Client: The target is a serine/threonine protein kinase, possibly just one domain of it: MSPSWKQFGIKAEFVERVKVKMKNPATKERIKGLLEGITKYDLQDRAKVRKWAKTFAKILNEPLTETQEDQLVNFIIAQKIDPNNMLHLIKLYTMFR

The starting minibinder is: QKKKKKKLKKLAELLSELLNLLKEFVKSGDKKKNLKKYNKKAKIIVFDHIFDEDDEEEEEDEELEEEEEEMIRAFNKKQEKELKKLQ

The predicted pose of the binder on its target:
Amino acid sequence: MSPSWKQFGIKAEFVERVKVKMKNPATKERIKGLLEGITKYDLQDRAKVRKWAKTFAKILNEPLTETQEDQLVNFIIAQKIDPNNMLHLIKLYTMFR
Amino acid sequence: QKKKKKKLKKLAELLSELLNLLKEFVKSGDKKKNLKKYNKKAKIIVFDHIFDEDDEEEEEDEELEEEEEEMIRAFNKKQEKELKKLQ
Repeated sequence: MSPSWKQFGIKAEFVERVKVKMKNPATKERIKGLLEGITKYDLQDRAKVRKWAKTFAKILNEPLTETQEDQLVNFIIAQKIDPNNMLHLIKLYTMFR
Repeated sequence: QKKKKKKLKKLAELLSELLNLLKEFVKSGDKKKNLKKYNKKAKIIVFDHIFDEDDEEEEEDEELEEEEEEMIRAFNKKQEKELKKLQ
């Protein structure tokens, strides 16, 4: 089975570029700050997730088309992430390794 | 086979780190405050591990997925045992 984010149209090259840019400590800290306090209800709100995707892309200097924004939003909504559930977070880790 | 063992080893390291952190916070006296601190630190640990790995790639290995799921299930049992000490 292919990785579930590929099934949503997210490109492997994009994921690789994000991983490289996230090795920068200042960038990583900005993203950690952006994600601070997010609830599972926020992660099911399409408008909030789209806003975060735009801010994420701006911090990483990775311009997104509207289609790419939709793909990211659809993926996040489908994962039904609870940030306080370590099993969900560990599953995300295995998905992106 | 080498790539599969490396991925499983990295997962085992993450799970061990999370469990050890949980045990540390269970020992101290303020149960509610400690659980919040644990959750905050655990999220950071997982976040850092996602981006720490070089991309060796590939794949979708159904046998690997099954083995990872078993490790996660074993971790969940251990985590539940530790959390019950807070009850």

Consultant: Every structure here, and every gain, loss or tie, is a computed estimate rather than a measurement.

Client: What does L18F+E60M do to the binder?

Consultant: The predicted effect is neutral. In helix 1, Leu18 rests against the target's Ile90, and the larger phenylalanine also reaches Met86 and Leu89. In the loop, Glu60 touches the target's Ser2, whereas methionine only grazes Met1. The wider hydrophobic contact brings no net gain in this pairing, so the starting design remains the current lead.

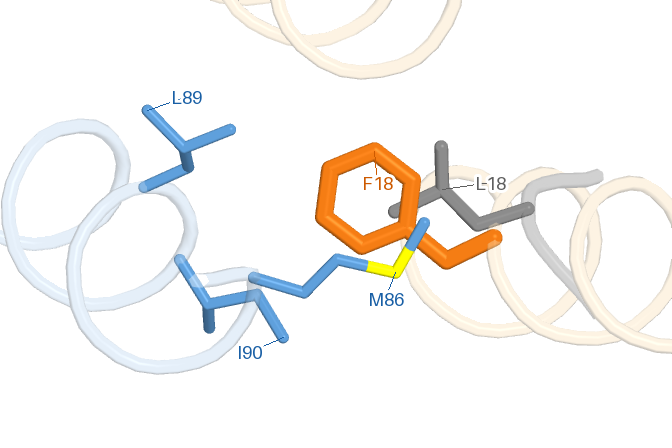
L18F beside the target's Met86, Leu89 and Ile90, with the old side chain gray, the new one orange and target residues blue. The close-ups each come from a single predicted structure, whose polar contacts are dashed; a bond that most other predictions lack is treated as absent in the text.

Client: And E53A+E62Y?

Consultant: It comes out about level in the prediction. Alanine at loop position 53 lies against the target's Arg97, as the glutamate does. Position 62, in helix 3, goes from no steady contact to a faint touch on the target's Met1. Neither substitution is kept.

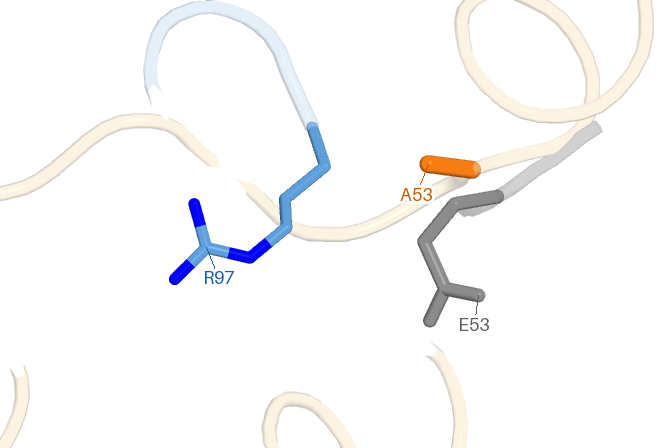
E53A with the target's Arg97.

Client: What about L14F?

Consultant: This mutant is expected to be a weaker binder. Leu14, in helix 1, sits against the target's Tyr93. The ring may be too bulky there, but the mutant's placement on the target is too uncertain to tell.

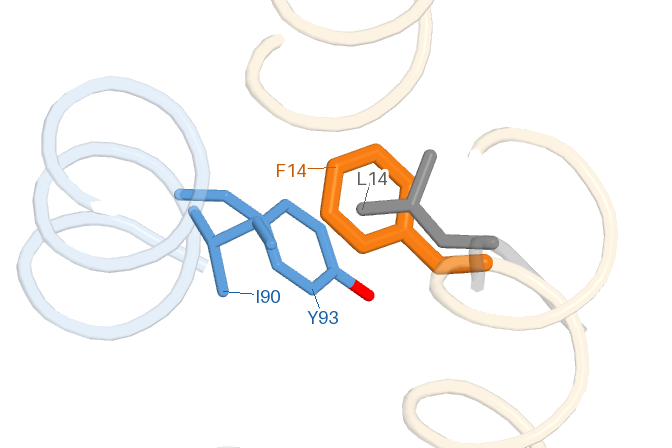
L14F near the target's Ile90 and Tyr93.

Client: How does K6Y+E62V fare?

Consultant: The prediction is essentially unchanged. Neither binder position, in helices 1 and 3, holds a steady contact before or after, which probably explains the tolerance. The binder's Glu53 slips off the target's Arg97 at no apparent cost.

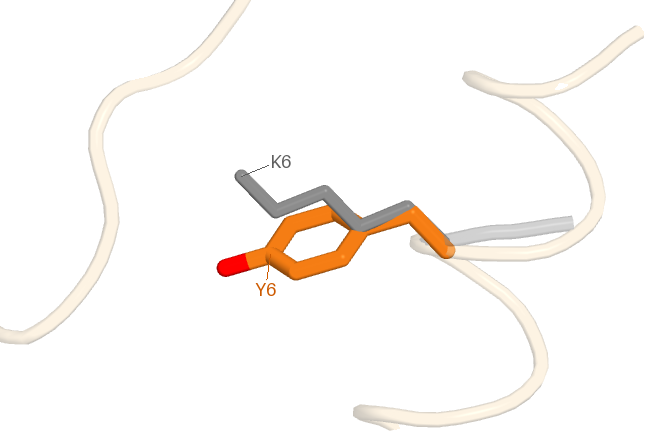
K6Y, with no target residue close enough to draw.

Client: What happens with D55E?

Consultant: The predicted effect is neutral. Asp55, in the loop, lies against the target's Glu16, an awkward meeting of negative charges. Glutamate makes no steady contact, and the binder's Glu58 gains a salt bridge to the target's Lys6. These apparent benefits do not displace the starting design.

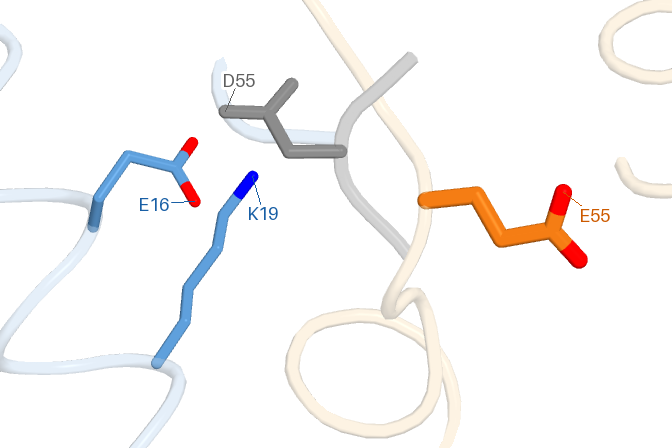
D55E near the target's Glu16 and Lys19.

Client: And D48K?

Consultant: It comes out behind in the prediction. Asp48, in helix 2, forms salt bridges with the target's Lys28 and Lys32. Lysine loses these and finds no steady partner, probably because its positive charge is repelled by theirs.

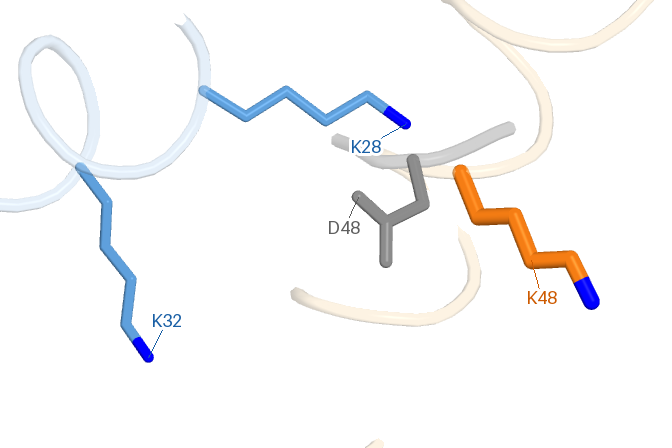
D48K with the target's Lys28 and Lys32.

Client: What does E58F do?

Consultant: The predicted effect is positive. Glu58 has no steady contact in the starting design, but phenylalanine at this loop position settles against the target's Trp5, Val15, Glu16, Lys19 and Phe96. The ring plausibly covers a partly hydrophobic patch that a carboxylate suits poorly. This mutant becomes the current lead.

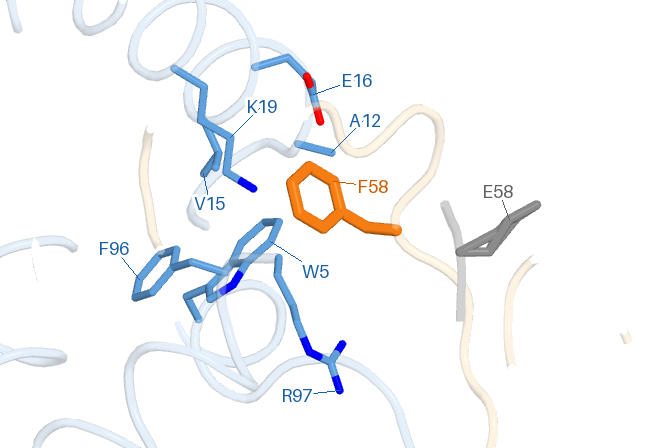
E58F among target residues including Trp5, Val15, Glu16, Lys19 and Phe96.

Client: What about Y38F?

Consultant: It is expected to be a much stronger binder. Tyr38, in helix 2, only brushes the target's Met86, while phenylalanine packs against it. The binder's Leu18 and Phe75 also close on Met86, and Asn39 meets the target's Asn84, although Lys43 leaves the target's Leu89. Burying a hydroxyl without a partner is costly, so removing it may let this hydrophobic cluster tighten. The current lead now carries E58F+Y38F.

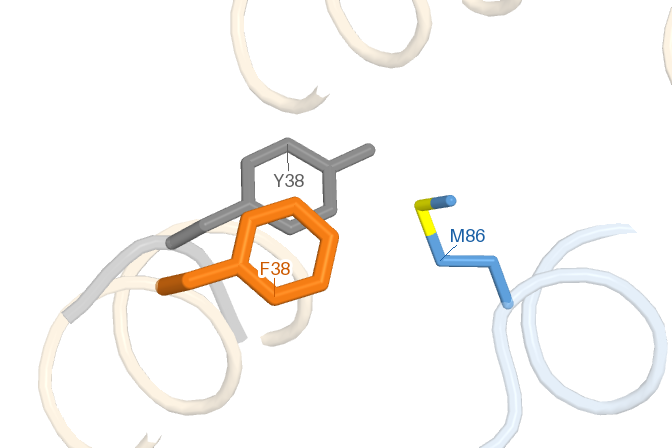
Y38F beside the target's Met86.

Client: How does Q79L fare?

Consultant: It falls far behind in the prediction. Gln79, in helix 3, lies against the target's Met86, which leucine hardly reaches. The binder's Phe75 also loses the target's Leu87, while Lys43 regains Leu89. Leucine's shape may unsettle the packing here, despite its hydrophobicity.

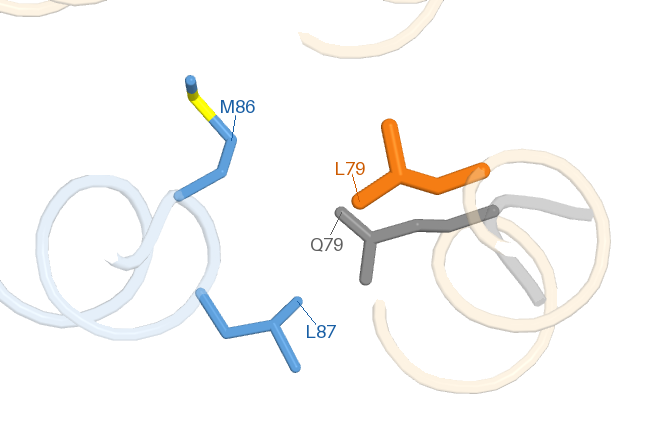
Q79L near the target's Met86 and Leu87.

Client: And F75N?

Consultant: The predicted effect is strongly negative. Phe75, in helix 3, spans the target's Met86, Leu87 and Ile90. Asparagine merely skims Ile90, and the binder's Asn76 loses Leu87 too. A small polar side chain seems unable to replace the ring on this greasy surface.

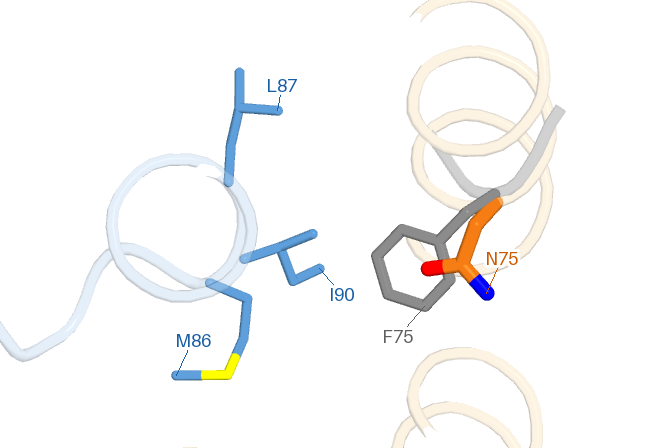
F75N with the target's Met86, Leu87 and Ile90.

Client: What happens with Q79V?

Consultant: It roughly ties with the current lead in the prediction. Valine keeps glutamine's contact with the target's Met86, while other contacts shuffle, including the binder's Ala42 leaving that methionine. Set beside the leucine result, this suggests that fit matters more than polarity at position 79. Gln79 stays.

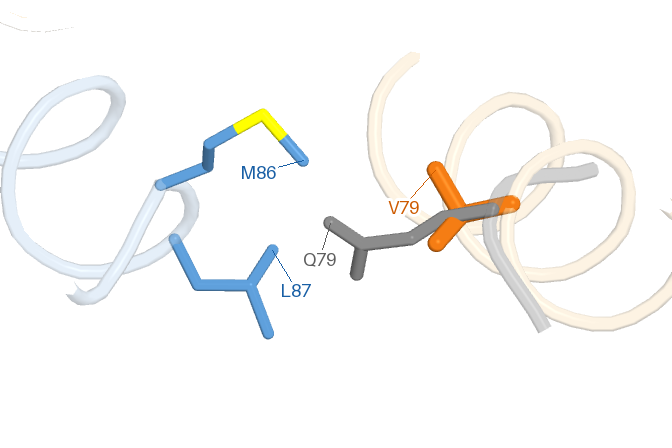
Q79V near the target's Met86 and Leu87.

Client: What about F38Y+Q79V?

Consultant: This mutant is expected to be a much weaker binder. Both positions lose their hold on the target's Met86. The binder's Asn39 also leaves the target's Asn84, and Phe47 loses Ile31 and Leu35. Since Q79V alone is neutral, the restored hydroxyl at 38 is the likely cause, in agreement with Y38F.

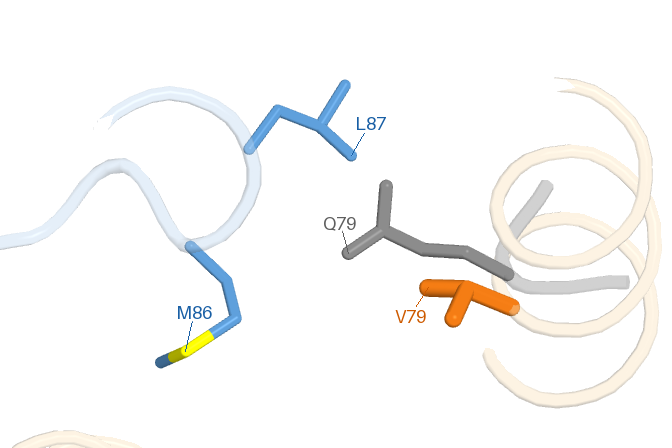
Q79V in the double mutant, with the target's Met86 and Leu87.

Client: What does F58H do?

Consultant: The prediction shows little change. In the current lead, Phe58 contacts the target's Trp5, Val15, Glu16 and Phe96, whereas histidine only grazes Pro3 and Arg97. The contacts do not explain why this costs so little, and they caution against crediting the E58F gain entirely to ring packing. Phe58 stays.

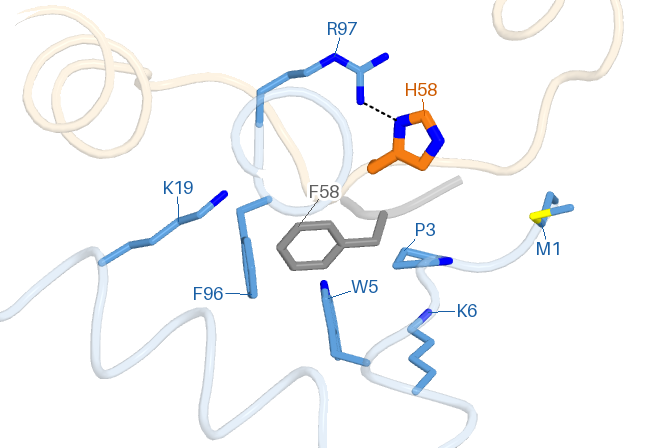
F58H with target residues including Pro3, Trp5, Phe96 and Arg97.

Client: And E53F?

Consultant: The predicted effect is negative. In the current lead, Glu53 lies against the target's Tyr93 and hydrogen-bonds to it. Phenylalanine instead meets the target's Arg97 and makes a backbone hydrogen bond with Lys23. The binder also loses Lys43's hydrogen bond to the target's Asn84 and Asp52's salt bridge to Lys28. Alanine is tolerated here in the earlier pair, so disruption by the bulky ring may matter more than losing the acid.

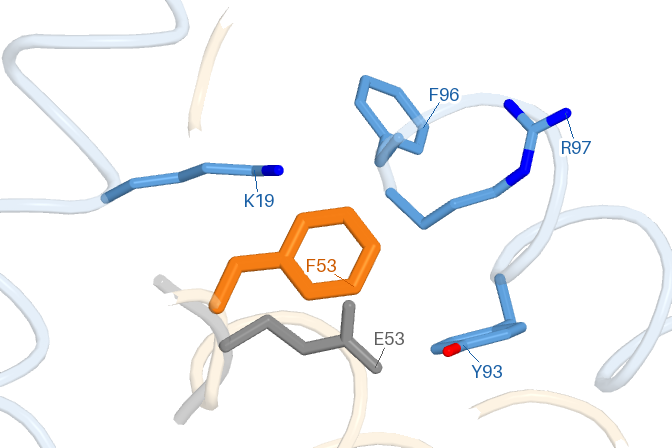
E53F near the target's Lys19, Tyr93, Phe96 and Arg97.

Client: How does F47Q fare?

Consultant: It comes out far behind in the prediction. Phe47, in helix 2, nestles among the target's Met22, Lys28, Ile31, Lys32 and Leu35. Glutamine retains only Lys32. The ring probably anchors the helix between hydrophobic side chains and the carbon stems of the lysines, a job a polar amide does poorly.

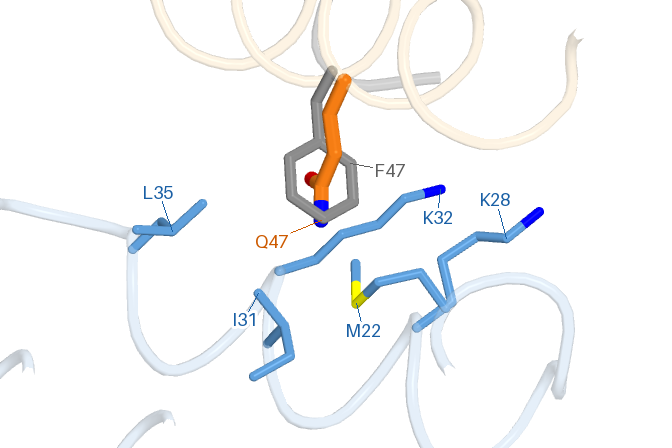
F47Q among the target's Met22, Lys28, Ile31, Lys32 and Leu35.

Client: What about L15I?

Consultant: The predicted effect is neutral. Leu15, in helix 1, rests on the target's Ile90. Isoleucine touches it more lightly but is similar in size and hydrophobicity, which appears to suffice. Leu15 stays.

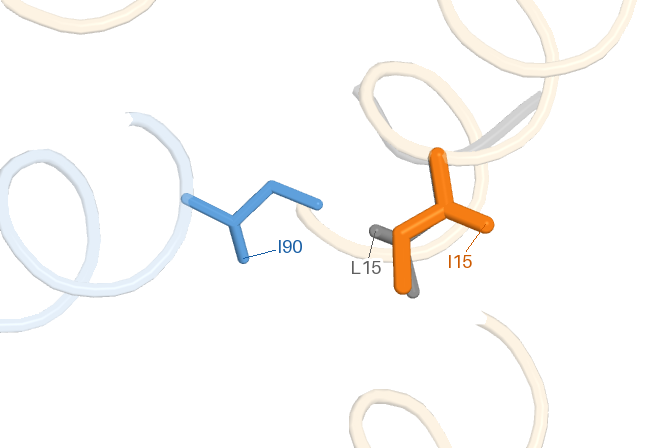
L15I beside the target's Ile90.

Client: And L15N?

Consultant: It is expected to be a much weaker binder. Asparagine also touches the target's Ile90 only lightly, and the binder's Lys43 loses its hydrogen bond to the target's Asn84. Since isoleucine tolerates similarly faint contact, the likely problem is a polar group in a hydrophobic setting, perhaps with a less stable helix.

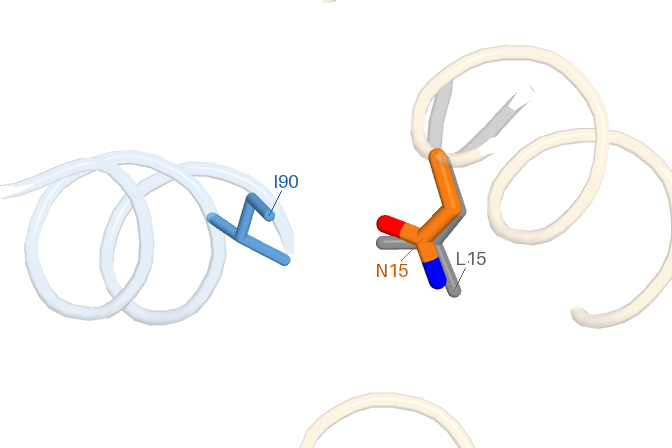
L15N beside the target's Ile90.

Client: What happens with K43R+D48N?

Consultant: It comes out ahead in the prediction. Arginine keeps Lys43's contact with the target's Pro83 and hydrogen bond to Asn84, and adds Leu89. Also in helix 2, Asn48 trades the aspartate's salt bridges to the target's Lys28 and Lys32 for a hydrogen bond to Lys28. The binder's Phe51 and Asp52 gain backbone hydrogen bonds with the target's Lys23. Neither substitution can be credited alone, but position 48 apparently need not be acidic. Both join the current lead.

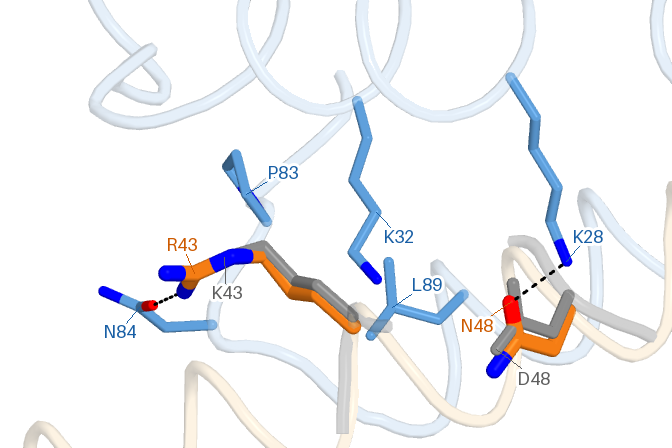
K43R+D48N with the target's Lys28, Lys32, Pro83, Asn84 and Leu89.

Client: What does F58W do?

Consultant: The prediction is about even. Phe58 here contacts the target's Trp5, Val15 and Phe96. Tryptophan packs against Trp5, Val15, Glu16 and Lys19, and hydrogen-bonds to the backbone of Phe96 and Arg97. Other contacts shift, with the binder's Phe51 and Asp52 losing their bonds to the target's Lys23, which may offset the gains. Phe58 stays.

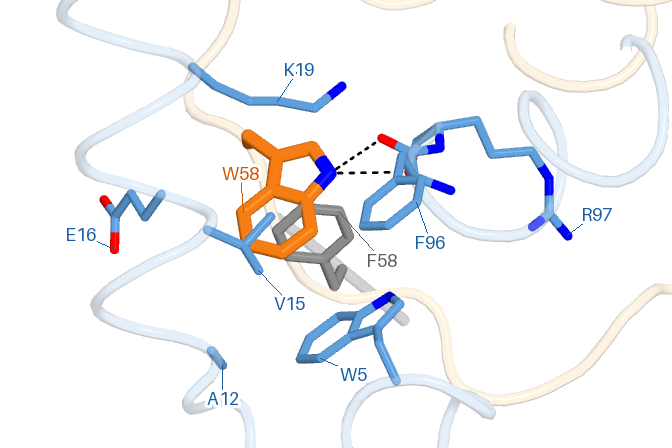
F58W, with the old binder laid onto the new pose, among target residues including Trp5, Val15, Phe96 and Arg97.

Client: Which design is best overall?

Consultant: The one carrying Y38F+K43R+D48N+E58F, which has a confidently modelled interface and is expected to be a much stronger binder than the start: QKKKKKKLKKLAELLSELLNLLKEFVKSGDKKKNLKKFNKKARIIVFNHIFDEDDEEFEEDEELEEEEEEMIRAFNKKQEKELKKLQ

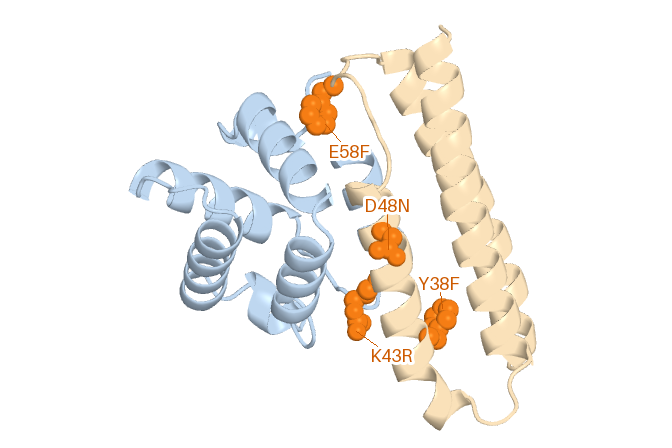
The whole final complex, with the target pale blue, the binder pale orange and side chains that differ from the start as orange spheres.

Client: What does this target want from a binder?

Consultant: The predictions favor hydrophobic cover for the target's Met86, Leu87 and Ile90, with binder phenylalanines at 38 and 75 and leucine or isoleucine at 15. They also favor Phe47 in the pocket around the target's Met22, Ile31 and Leu35, and Leu14 against its Tyr93. At binder position 58, phenylalanine beats glutamate, with histidine and tryptophan doing about as well as phenylalanine. Glutamine or valine suits 79, and Arg43 paired with Asn48 suits the edge along the target's Asn84 and Lys28.

They disfavor polar amides at binder positions 15, 47 and 75, tyrosine's hydroxyl at 38, lysine at 48, leucine at 79, and phenylalanine at 53 or, with less structural certainty, at 14. Added contacts alone do not ensure a predicted gain.